One methionine stands out on this target. It sits in a helix, long, flexible and oily, and several of the binder's side chains touch it at once. Around it the surface is mixed, with greasy patches lying close to acidic and basic residues. The target is a BlaI/MecI/CopY family transcriptional regulator from Planctomycetia, and the binder is a 64-residue minibinder.

Every structure and every effect on binding described here came from a prediction model, not from a laboratory test.

Target sequence: MGARKPKRVTDAELGVLRVLWNKDSLTAKEITEEVYPGGAESEFASVHSFLQRLERKGLVERDRSGFVHLFKANVSPTEIAGEELSQLVERMGEGSIAPMIMQLVAQKRIGRKDAEEIRRLIDKYSK

Starting binder sequence: MSREERKEREARENNEKFARLRKQMKEEYERGRESGKYTEETKEIALLVLEYLQLRGLLKILAQ

Computed backbone of the complex, before any changes:
């Protein structure tokens, strides 16, 4: 069993994933047009490279059954966000996300309006 | 071990992680309370966020 690769992505790779999260399956050409409208040949090569890296990381699947390959995301926005948060916690030397949440609330990044919505969502999921 | 027992163990482990994080959050509140860094509302909102993360299953995506 091979070692699991980190799921961390670059900003450019995230751009490709965001396109795929909004669509079902796309060709590399279609992805390139969404990421770089009217893009040159060099943008296509870059996007194809990003797709290959994402595929190696297991974050994108390639369907080779047709003449033109189709790509789809094999990871959700929530999974990527969780991995980024975990890496931040490790880099900050924290053993826990708890101090970071406290700081966000203290800085009003999460406020009373957010709390009201969260309470509604908790009631919904608690049933 | 039955399938039901396995699910109960996983739920227990998730609850233990939540309890550890809840305790750590209260400890962080106490560390910052005297300096005026945090208010009771800060603590209440932060605990609410943690509860939501548990309900959405987001605690499980964090490293052990």
């Amino acid at each position: 069993m091979g070692a699991r690769k980190p799921k961390r992505v670059t900003d450019a790779e995230l751009g490709v994933l965001r396109v795929l999260w909004n669509k079902d399956s796309l060709t590399a050409k279609e992805i390139t047009e969404e990421v770089y409208p009217g893009g040159a040949e060099s943008e296509f090569a870059s996007v194809h490279s990003f797709l290959q890296r994402l595929e190696r990381k297991g974050l994108v699947e390639r369907d080779r059954s047709g003449f033109v390959h189709l790509f789809k995301a094999n990871v959700s926005p929530t999974e990527i966000a969780g991995e980024e948060l975990s890496q931040l916690v490790e880099r900050m030397g924290e053993g826990s996300i708890a101090p970071m949440i406290m700081q966000l609330v203290a800085q009003k990044r999460i406020g009373r309006k957010d709390a009201e919505e969260i309470r509604r969502l908790i009631d919904k999921y608690s049933k | 071990m039955s399938r039901e027992e396995r699910k109960e163990r996983e739920a227990r482990e998730n609850n233990e992680k939540f309890a550890r994080l809840r305790k750590q959050m209260k400890e962080e509140y106490e560390r910052g309370r005297e300096s005026g860094k945090y208010t009771e509302e800060t603590k209440e909102i932060a605990l609410l966020v943690l509860e939501y993360l548990q309900l959405r299953g987001l605690l499980k995506i964090l490293a052990q």

That methionine is the target's M102. In the starting model, the binder's M25, E28 and Y29 (helix 1), Y38 (loop), and T42 and A46 (helix 2) all rested against it. Further along helix 2, L48, Y52 and L55 covered the target's I122, while E41 formed a salt bridge with the target's R112. Each mutant below was compared with the parent sequence, meaning the best design up to that point.

## Mutant 1: M25L and L55D

So, the M25L and L55D variant versus the parent sequence: it was predicted to bind far more weakly. M25, on helix 1, had lain against the target's A98, I101 and M102, and L55, on helix 2, against I122. Neither replacement could be placed with confidence. Aspartate's charge probably suited oily I122 poorly, but with two substitutions made together the blame can't be divided. The parent sequence stayed as it was.

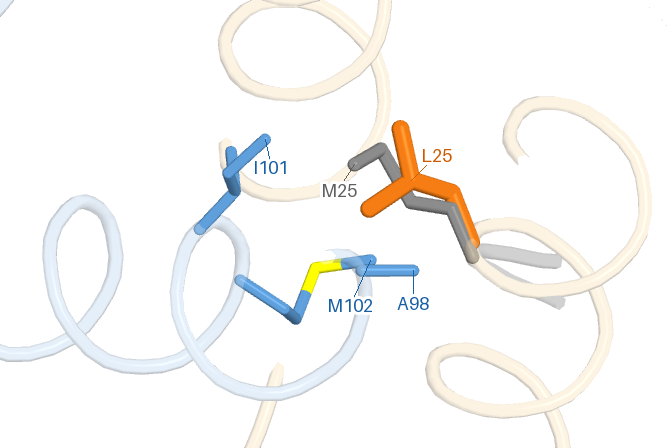
Close-up of M25L near the target's A98, I101 and M102, with the old side chain in gray, the new one in orange and the target's residues in blue. Here and below, any dashes link polar atoms that lie close in one sampled model; some don't hold up in repeat predictions, and the text doesn't count them.

## Mutant 2: E51A and A63V

Put simply, E51A and A63V together were predicted to make this binder stick about as tightly as before. Both positions are on helix 2. E51 had lain along the target's I122, and A51 kept only a faint contact there. A63 had just grazed the target's S86, whereas V63 settled against R4. A small loss and a small gain may have roughly cancelled out. The parent sequence was kept.

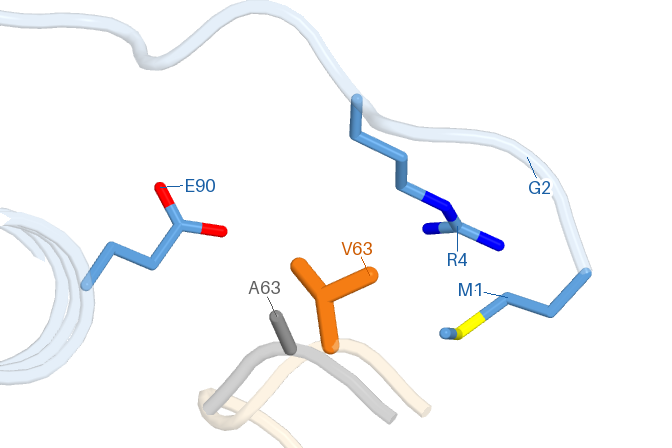
Close-up of A63V, with the target's M1, G2, R4 and E90 drawn.

## Mutant 3: L21I and K43Y

Engineered into the parent sequence, the L21I and K43Y pair was predicted to leave binding about the same. On helix 1, L21 had made light contact with the target's S96, I97 and A98, and I21 sat more firmly on I97 and A98. At the start of helix 2, K43 had only brushed M102, while Y43 rested properly against it. Those contacts look like improvements, so they don't explain the flat result. Neither substitution was carried forward.

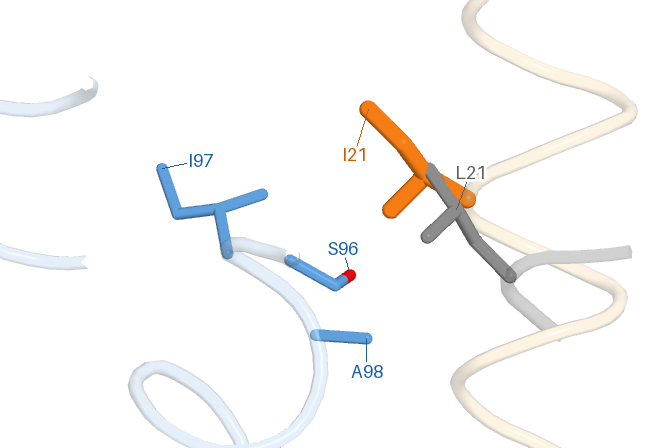
Close-up of L21I beside the target's S96, I97 and A98.

## Mutant 4: A63S

If I had to sum up the prediction for A63S in a word, it'd be neutral. A63, near the end of helix 2, had only grazed the target's S86. S63 hydrogen-bonded to S86 through both its side chain and its backbone. Polar groups at a surface can also bond to water, which may be why the new bonds brought no predicted gain. The parent sequence was unchanged.

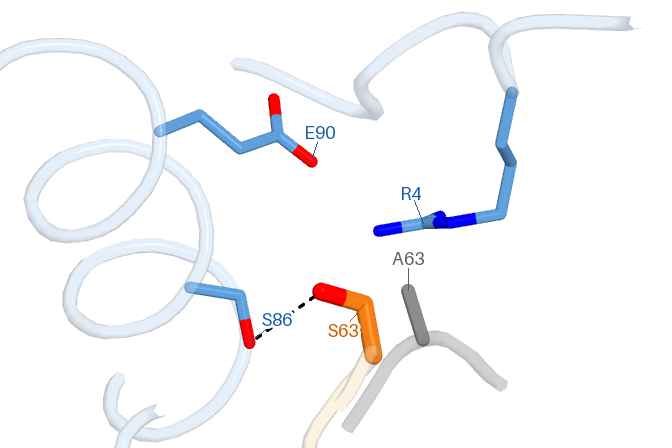
Close-up of A63S, with the target's R4, S86 and E90 drawn.

## Mutant 5: L55E

The model suggested that L55E left affinity for the target lower than before. L55, on helix 2, had covered the target's I122, and E55 had no reliable position at the interface. This time the substitution stood alone, so the predicted loss belongs to it. The likely reason is that a charged side chain is a poor partner for a greasy isoleucine. The parent sequence stayed in place.

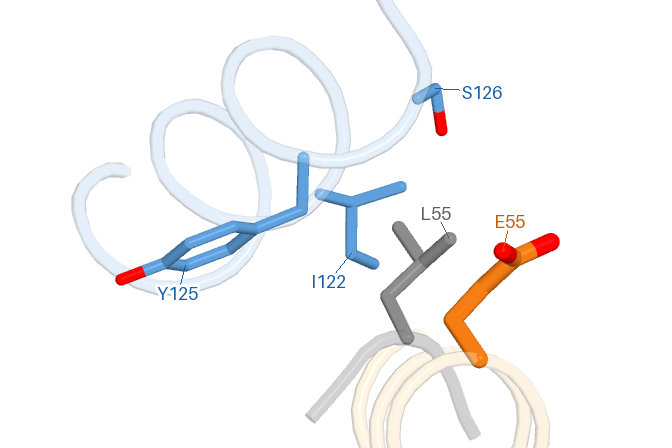
Close-up of L55E, with the target's I122, Y125 and S126 drawn.

## Mutant 6: L21F and Y38R

So, the L21F and Y38R variant versus the parent sequence: much weaker binding was predicted. L21, on helix 1, had touched the target's S96, I97 and A98 lightly. Y38, in the loop between the helices, had lain against M102 and A106. Neither F21 nor R38 could be placed with confidence. Arginine's charge may have been a bad exchange for an aromatic ring beside M102, but F21's larger size could have done the harm instead. Neither substitution was kept.

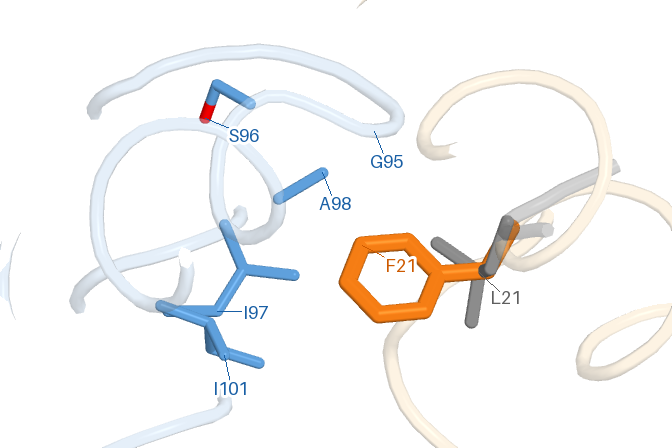
Close-up of L21F, with the target's G95, S96, I97, A98 and I101 drawn.

## Mutant 7: T42D and Y52F

Put simply, T42D and Y52F together were predicted to make this binder stick to the target more tightly. Both are on helix 2. T42 had touched the target's M102, V105 and A106. D42 gave up M102, kept the other two and formed a salt bridge with K108, a natural match of opposite charges. Y52 had lain on I118, L121, I122 and Y125, and F52 exchanged Y125 for G82.

The whole pose shifted as well. The binder's R20 gained a salt bridge with the target's E94, while Q24 lost its hydrogen bond to S96. Credit can't be split between the two substitutions. Both were carried forward into a new parent sequence.

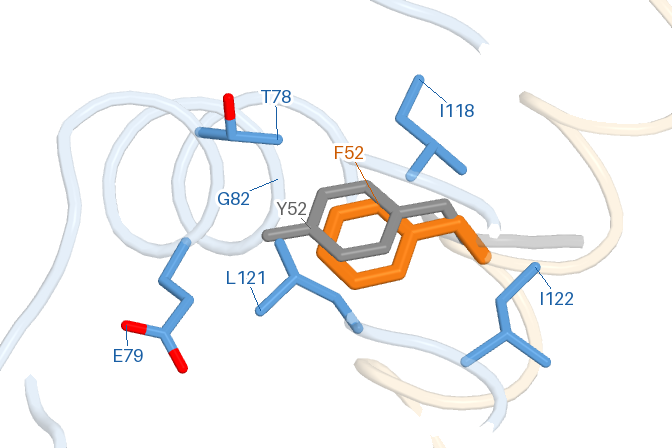
Close-up of Y52F, with the old binder laid onto the new pose and the target's T78, E79, G82, I118, L121 and I122 drawn.

## Mutant 8: R56K

Engineered into the new parent sequence, R56K was predicted to loosen binding to the target. R56, on helix 2, had by now formed a salt bridge with the target's E83. K56 lost it and made only faint contact with Y125. The pose shifted too, and R20 lost its salt bridge with E94. Lysine is also positively charged, so charge alone was apparently not enough here. The parent sequence was kept.

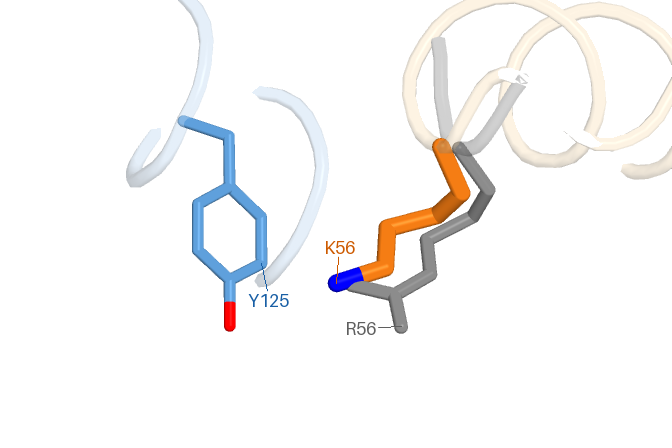
Close-up of R56K, with the old binder laid onto the new pose and the target's Y125 drawn.

## Mutant 9: R56K and L59I

If I had to sum up the prediction for R56K plus L59I in a word, it'd be neutral. K56 again lost the salt bridge with the target's E83, this time lying against T78. L59, also on helix 2, had rested on Y125, and I59 held no steady contact. With the pose shifted, R20 lost its salt bridge with E94 and Q24 regained its hydrogen bond to S96. The contacts don't explain why this pair fared better than R56K alone. The parent sequence remained.

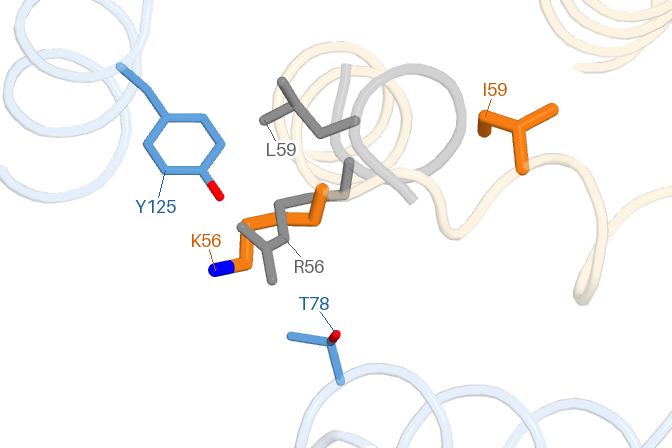
Close-up of R56K and L59I, with the old binder laid onto the new pose and the target's T78 and Y125 drawn.

## Mutant 10: L59I and A63S

The model suggested that L59I and A63S together left affinity for the target lower than before. I59 lost the contact L59 had made with the target's Y125. A63 had just grazed R4, while S63 hydrogen-bonded to S86 through its backbone and to E90 through its side chain. The pose shifted, costing R20 its salt bridge with E94 and F52 its contact with G82. Those losses may have outweighed the new polar bonds. Neither substitution was carried forward.

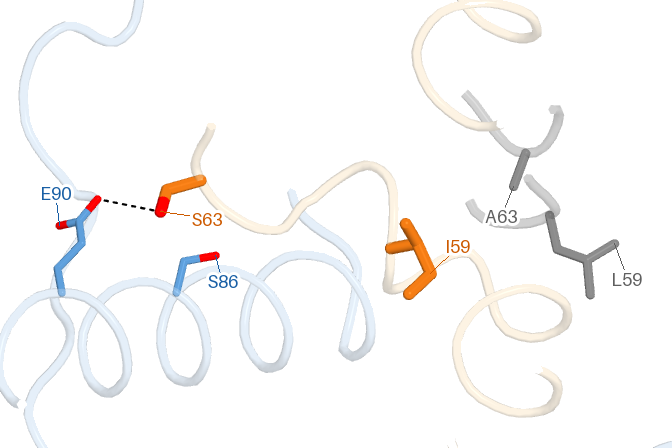
Close-up of A63S and L59I, with the old binder laid onto the new pose and the target's S86 and E90 drawn.

## Mutant 11: R20L and R56A

So, the R20L and R56A variant versus the parent sequence: weaker binding was predicted. R20, on helix 1, had held the target's E94 in a salt bridge, and R56 had done the same with E83. L20 found no steady partner, and A56 only skimmed T78. Neither leucine nor alanine carries a charge, so both salt bridges had to go, a plausible cause of the loss. The two effects can't be separated. The parent sequence was kept.

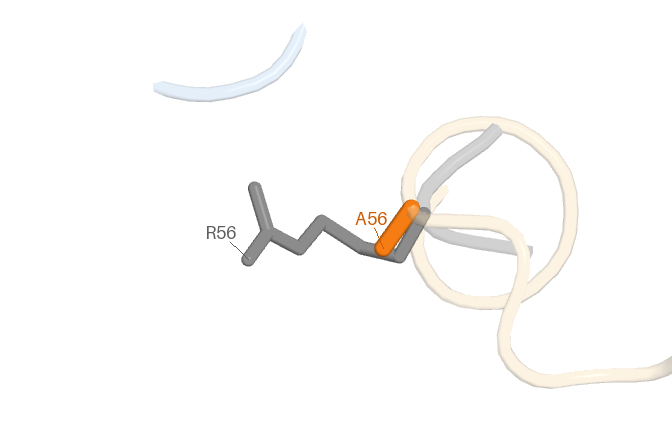
Close-up of R56A, with the old binder laid onto the new pose and no target residue close enough to be drawn.

## Mutant 12: E10R

Put simply, E10R was predicted to make this binder stick to the target more tightly. Position 10 is on helix 1 and held no steady contact with the target, either as glutamate or as arginine. Elsewhere, R56 gained a hydrogen bond to the target's S86, while L48 lost touch with I122 and L53 with G82. These contacts don't account for the gain. Reversing the charge may have acted at a distance, but that is only a guess. E10R joined the parent sequence.

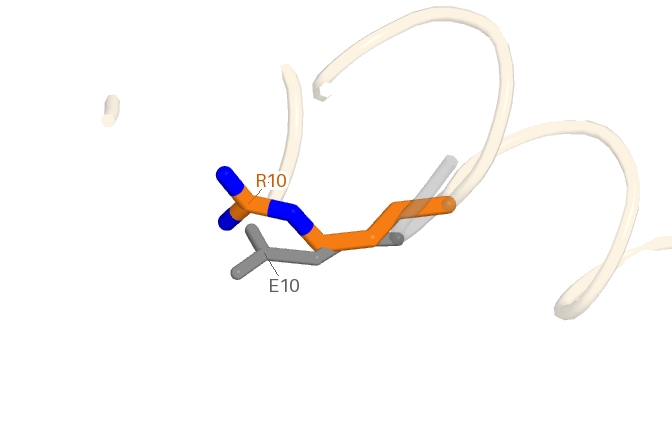
Close-up of E10R, with no target residue close enough to be drawn.

## Mutant 13: L21V and E34K

Engineered into the parent sequence, the L21V and E34K pair was predicted to tighten binding to the target. On helix 1, V21 kept the contacts L21 had made with the target's E94 and I97. E34, near the end of that helix, had touched nothing steadily, and neither did K34. Elsewhere, L48 returned to I122 and K60 gained a hydrogen bond to S86, while Y29 came away from M102. The added positive charge may have helped, but the pair can't be untangled. Both substitutions were carried forward.

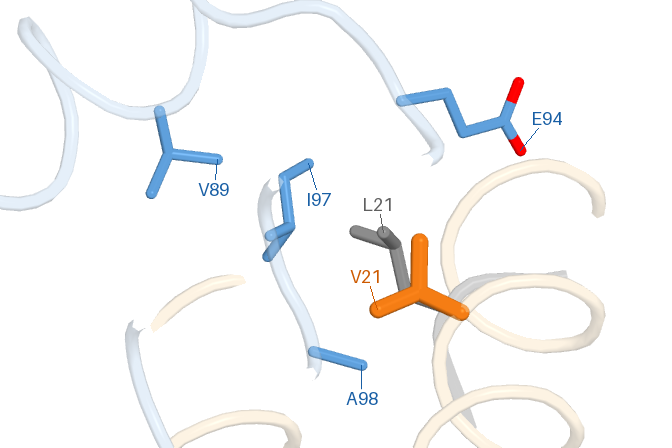
Close-up of L21V, with the target's V89, E94, I97 and A98 drawn.

## Mutant 14: K43Y and L59I

If I had to sum up the prediction for K43Y plus L59I in a word, it'd be neutral. Y43 brushed the target's M102 as lightly as K43 had, and I59 kept L59's place against Y125. Y29 also returned to M102. With both edited positions making much the same contacts as before, a flat result is unsurprising. The parent sequence stayed as it was.

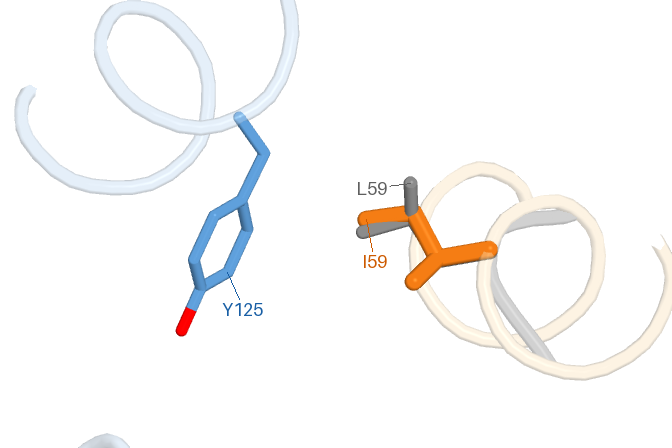
Close-up of L59I beside the target's Y125.

## Mutant 15: K43Y

The model suggested that K43Y on its own left affinity for the target about where it was. Y43 again made only light contact with the target's M102, and again Y29 returned to that methionine. An aromatic ring probably adds little where it can't settle firmly against its neighbor. The parent sequence was kept.

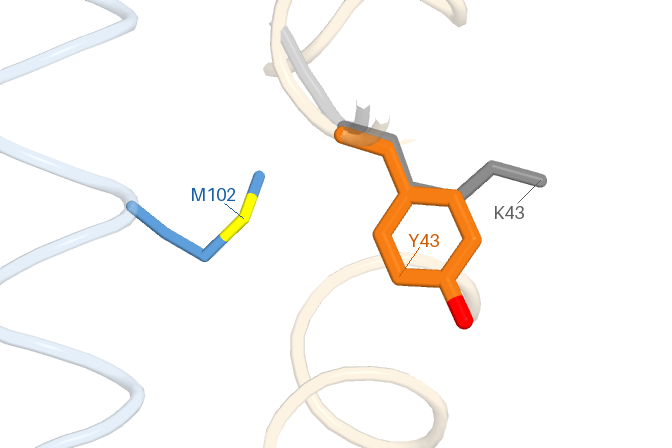
Close-up of K43Y beside the target's M102.

## Mutant 16: R56K and L59I

So, the R56K and L59I variant versus the parent sequence: weaker binding was predicted. R56 had lain against the target's G82 and E83, with a salt bridge to E83, but K56 merely skimmed Y125. I59 lost Y125 altogether. K60 also lost its salt bridge with E83 and its hydrogen bond to S86. Leaving E83 without either positive partner may explain the drop, although the same pair had looked neutral in an earlier parent. Neither substitution was kept.

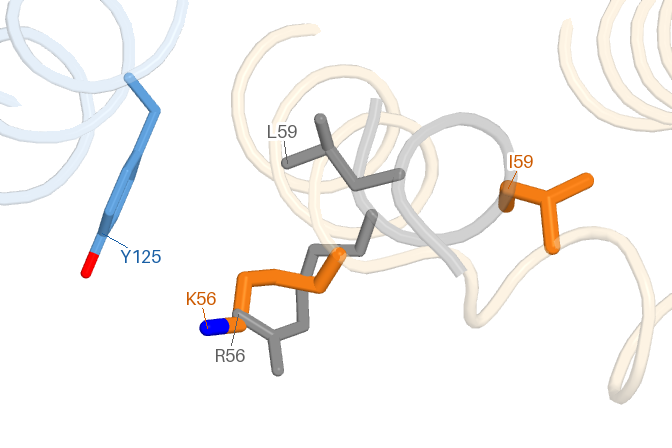
Close-up of R56K and L59I, with the old binder laid onto the new pose and the target's Y125 drawn.

## Mutant 17: L48Y and R56Y

Put simply, L48Y and R56Y together were predicted to make this binder stick to the target far less tightly. L48, on helix 2, had covered the target's A115, I118, R119 and I122, and Y48 kept only R119. Y56 lay against G82, L85 and S86 and hydrogen-bonded to the backbone of G82, but uncharged tyrosine couldn't replace the salt bridge with E83. R20 lost its salt bridge with E94 too. Either substitution could have done the damage, and the parent sequence stood.

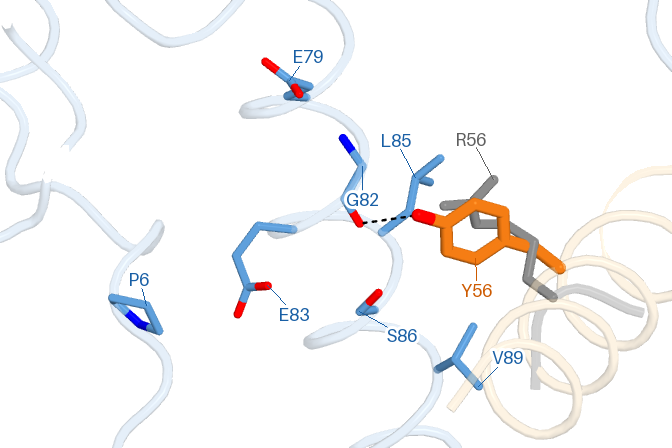
Close-up of R56Y, with the target's P6, E79, G82, E83, L85, S86 and V89 drawn.

## The final design

The best design overall was the one reached with L21V and E34K, which also carried T42D, Y52F and E10R. It was predicted to bind far more tightly than the starting design.

Final binder sequence: MSREERKERRARENNEKFARVRKQMKEEYERGRKSGKYTEEDKEIALLVLEFLQLRGLLKILAQ

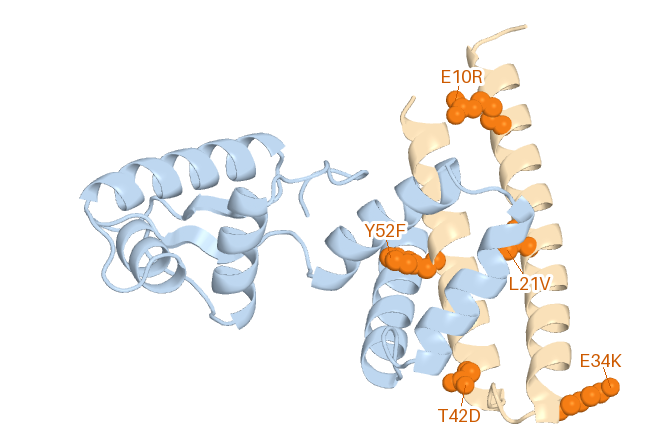
The whole final complex, with the target in pale blue, the binder in pale orange and the side chains that differ from the start as orange spheres.

## What this target wants from a binder

The predictions favor a greasy stripe along helix 2. In the final model, I45, L48, V49, F52 and L55 cover a patch that includes the target's I101, V105, A115, I118 and I122. Position 55 should stay oily: glutamate alone was predicted to hurt, and aspartate did badly in company. L48 looks worth keeping, though its tyrosine was tested only alongside R56Y. On the other side of the site, M25 and Y38 meet M102, and the mutants that changed them fared badly, always with a second substitution.

Around that stripe, the predictions favor matched charges: R20 with E94, R56 and K60 with E83, and D42 with K108. Arginine is the safest choice at 56. Lysine alone was predicted to be worse, and with L59I it was neutral once and worse once. Alanine and tyrosine appeared only in losing pairs.

Position 21 seems to suit a modest aliphatic side chain. Valine came with a gain and isoleucine with no change, while phenylalanine came with a large loss, each in a pair. Positions 43 and 63 look forgiving, so effort there may bring little. Away from the contacts, E10R was predicted to help by itself and E34K helped alongside L21V, so positive charge on helix 1 may be worth exploring, even though the contacts don't show why.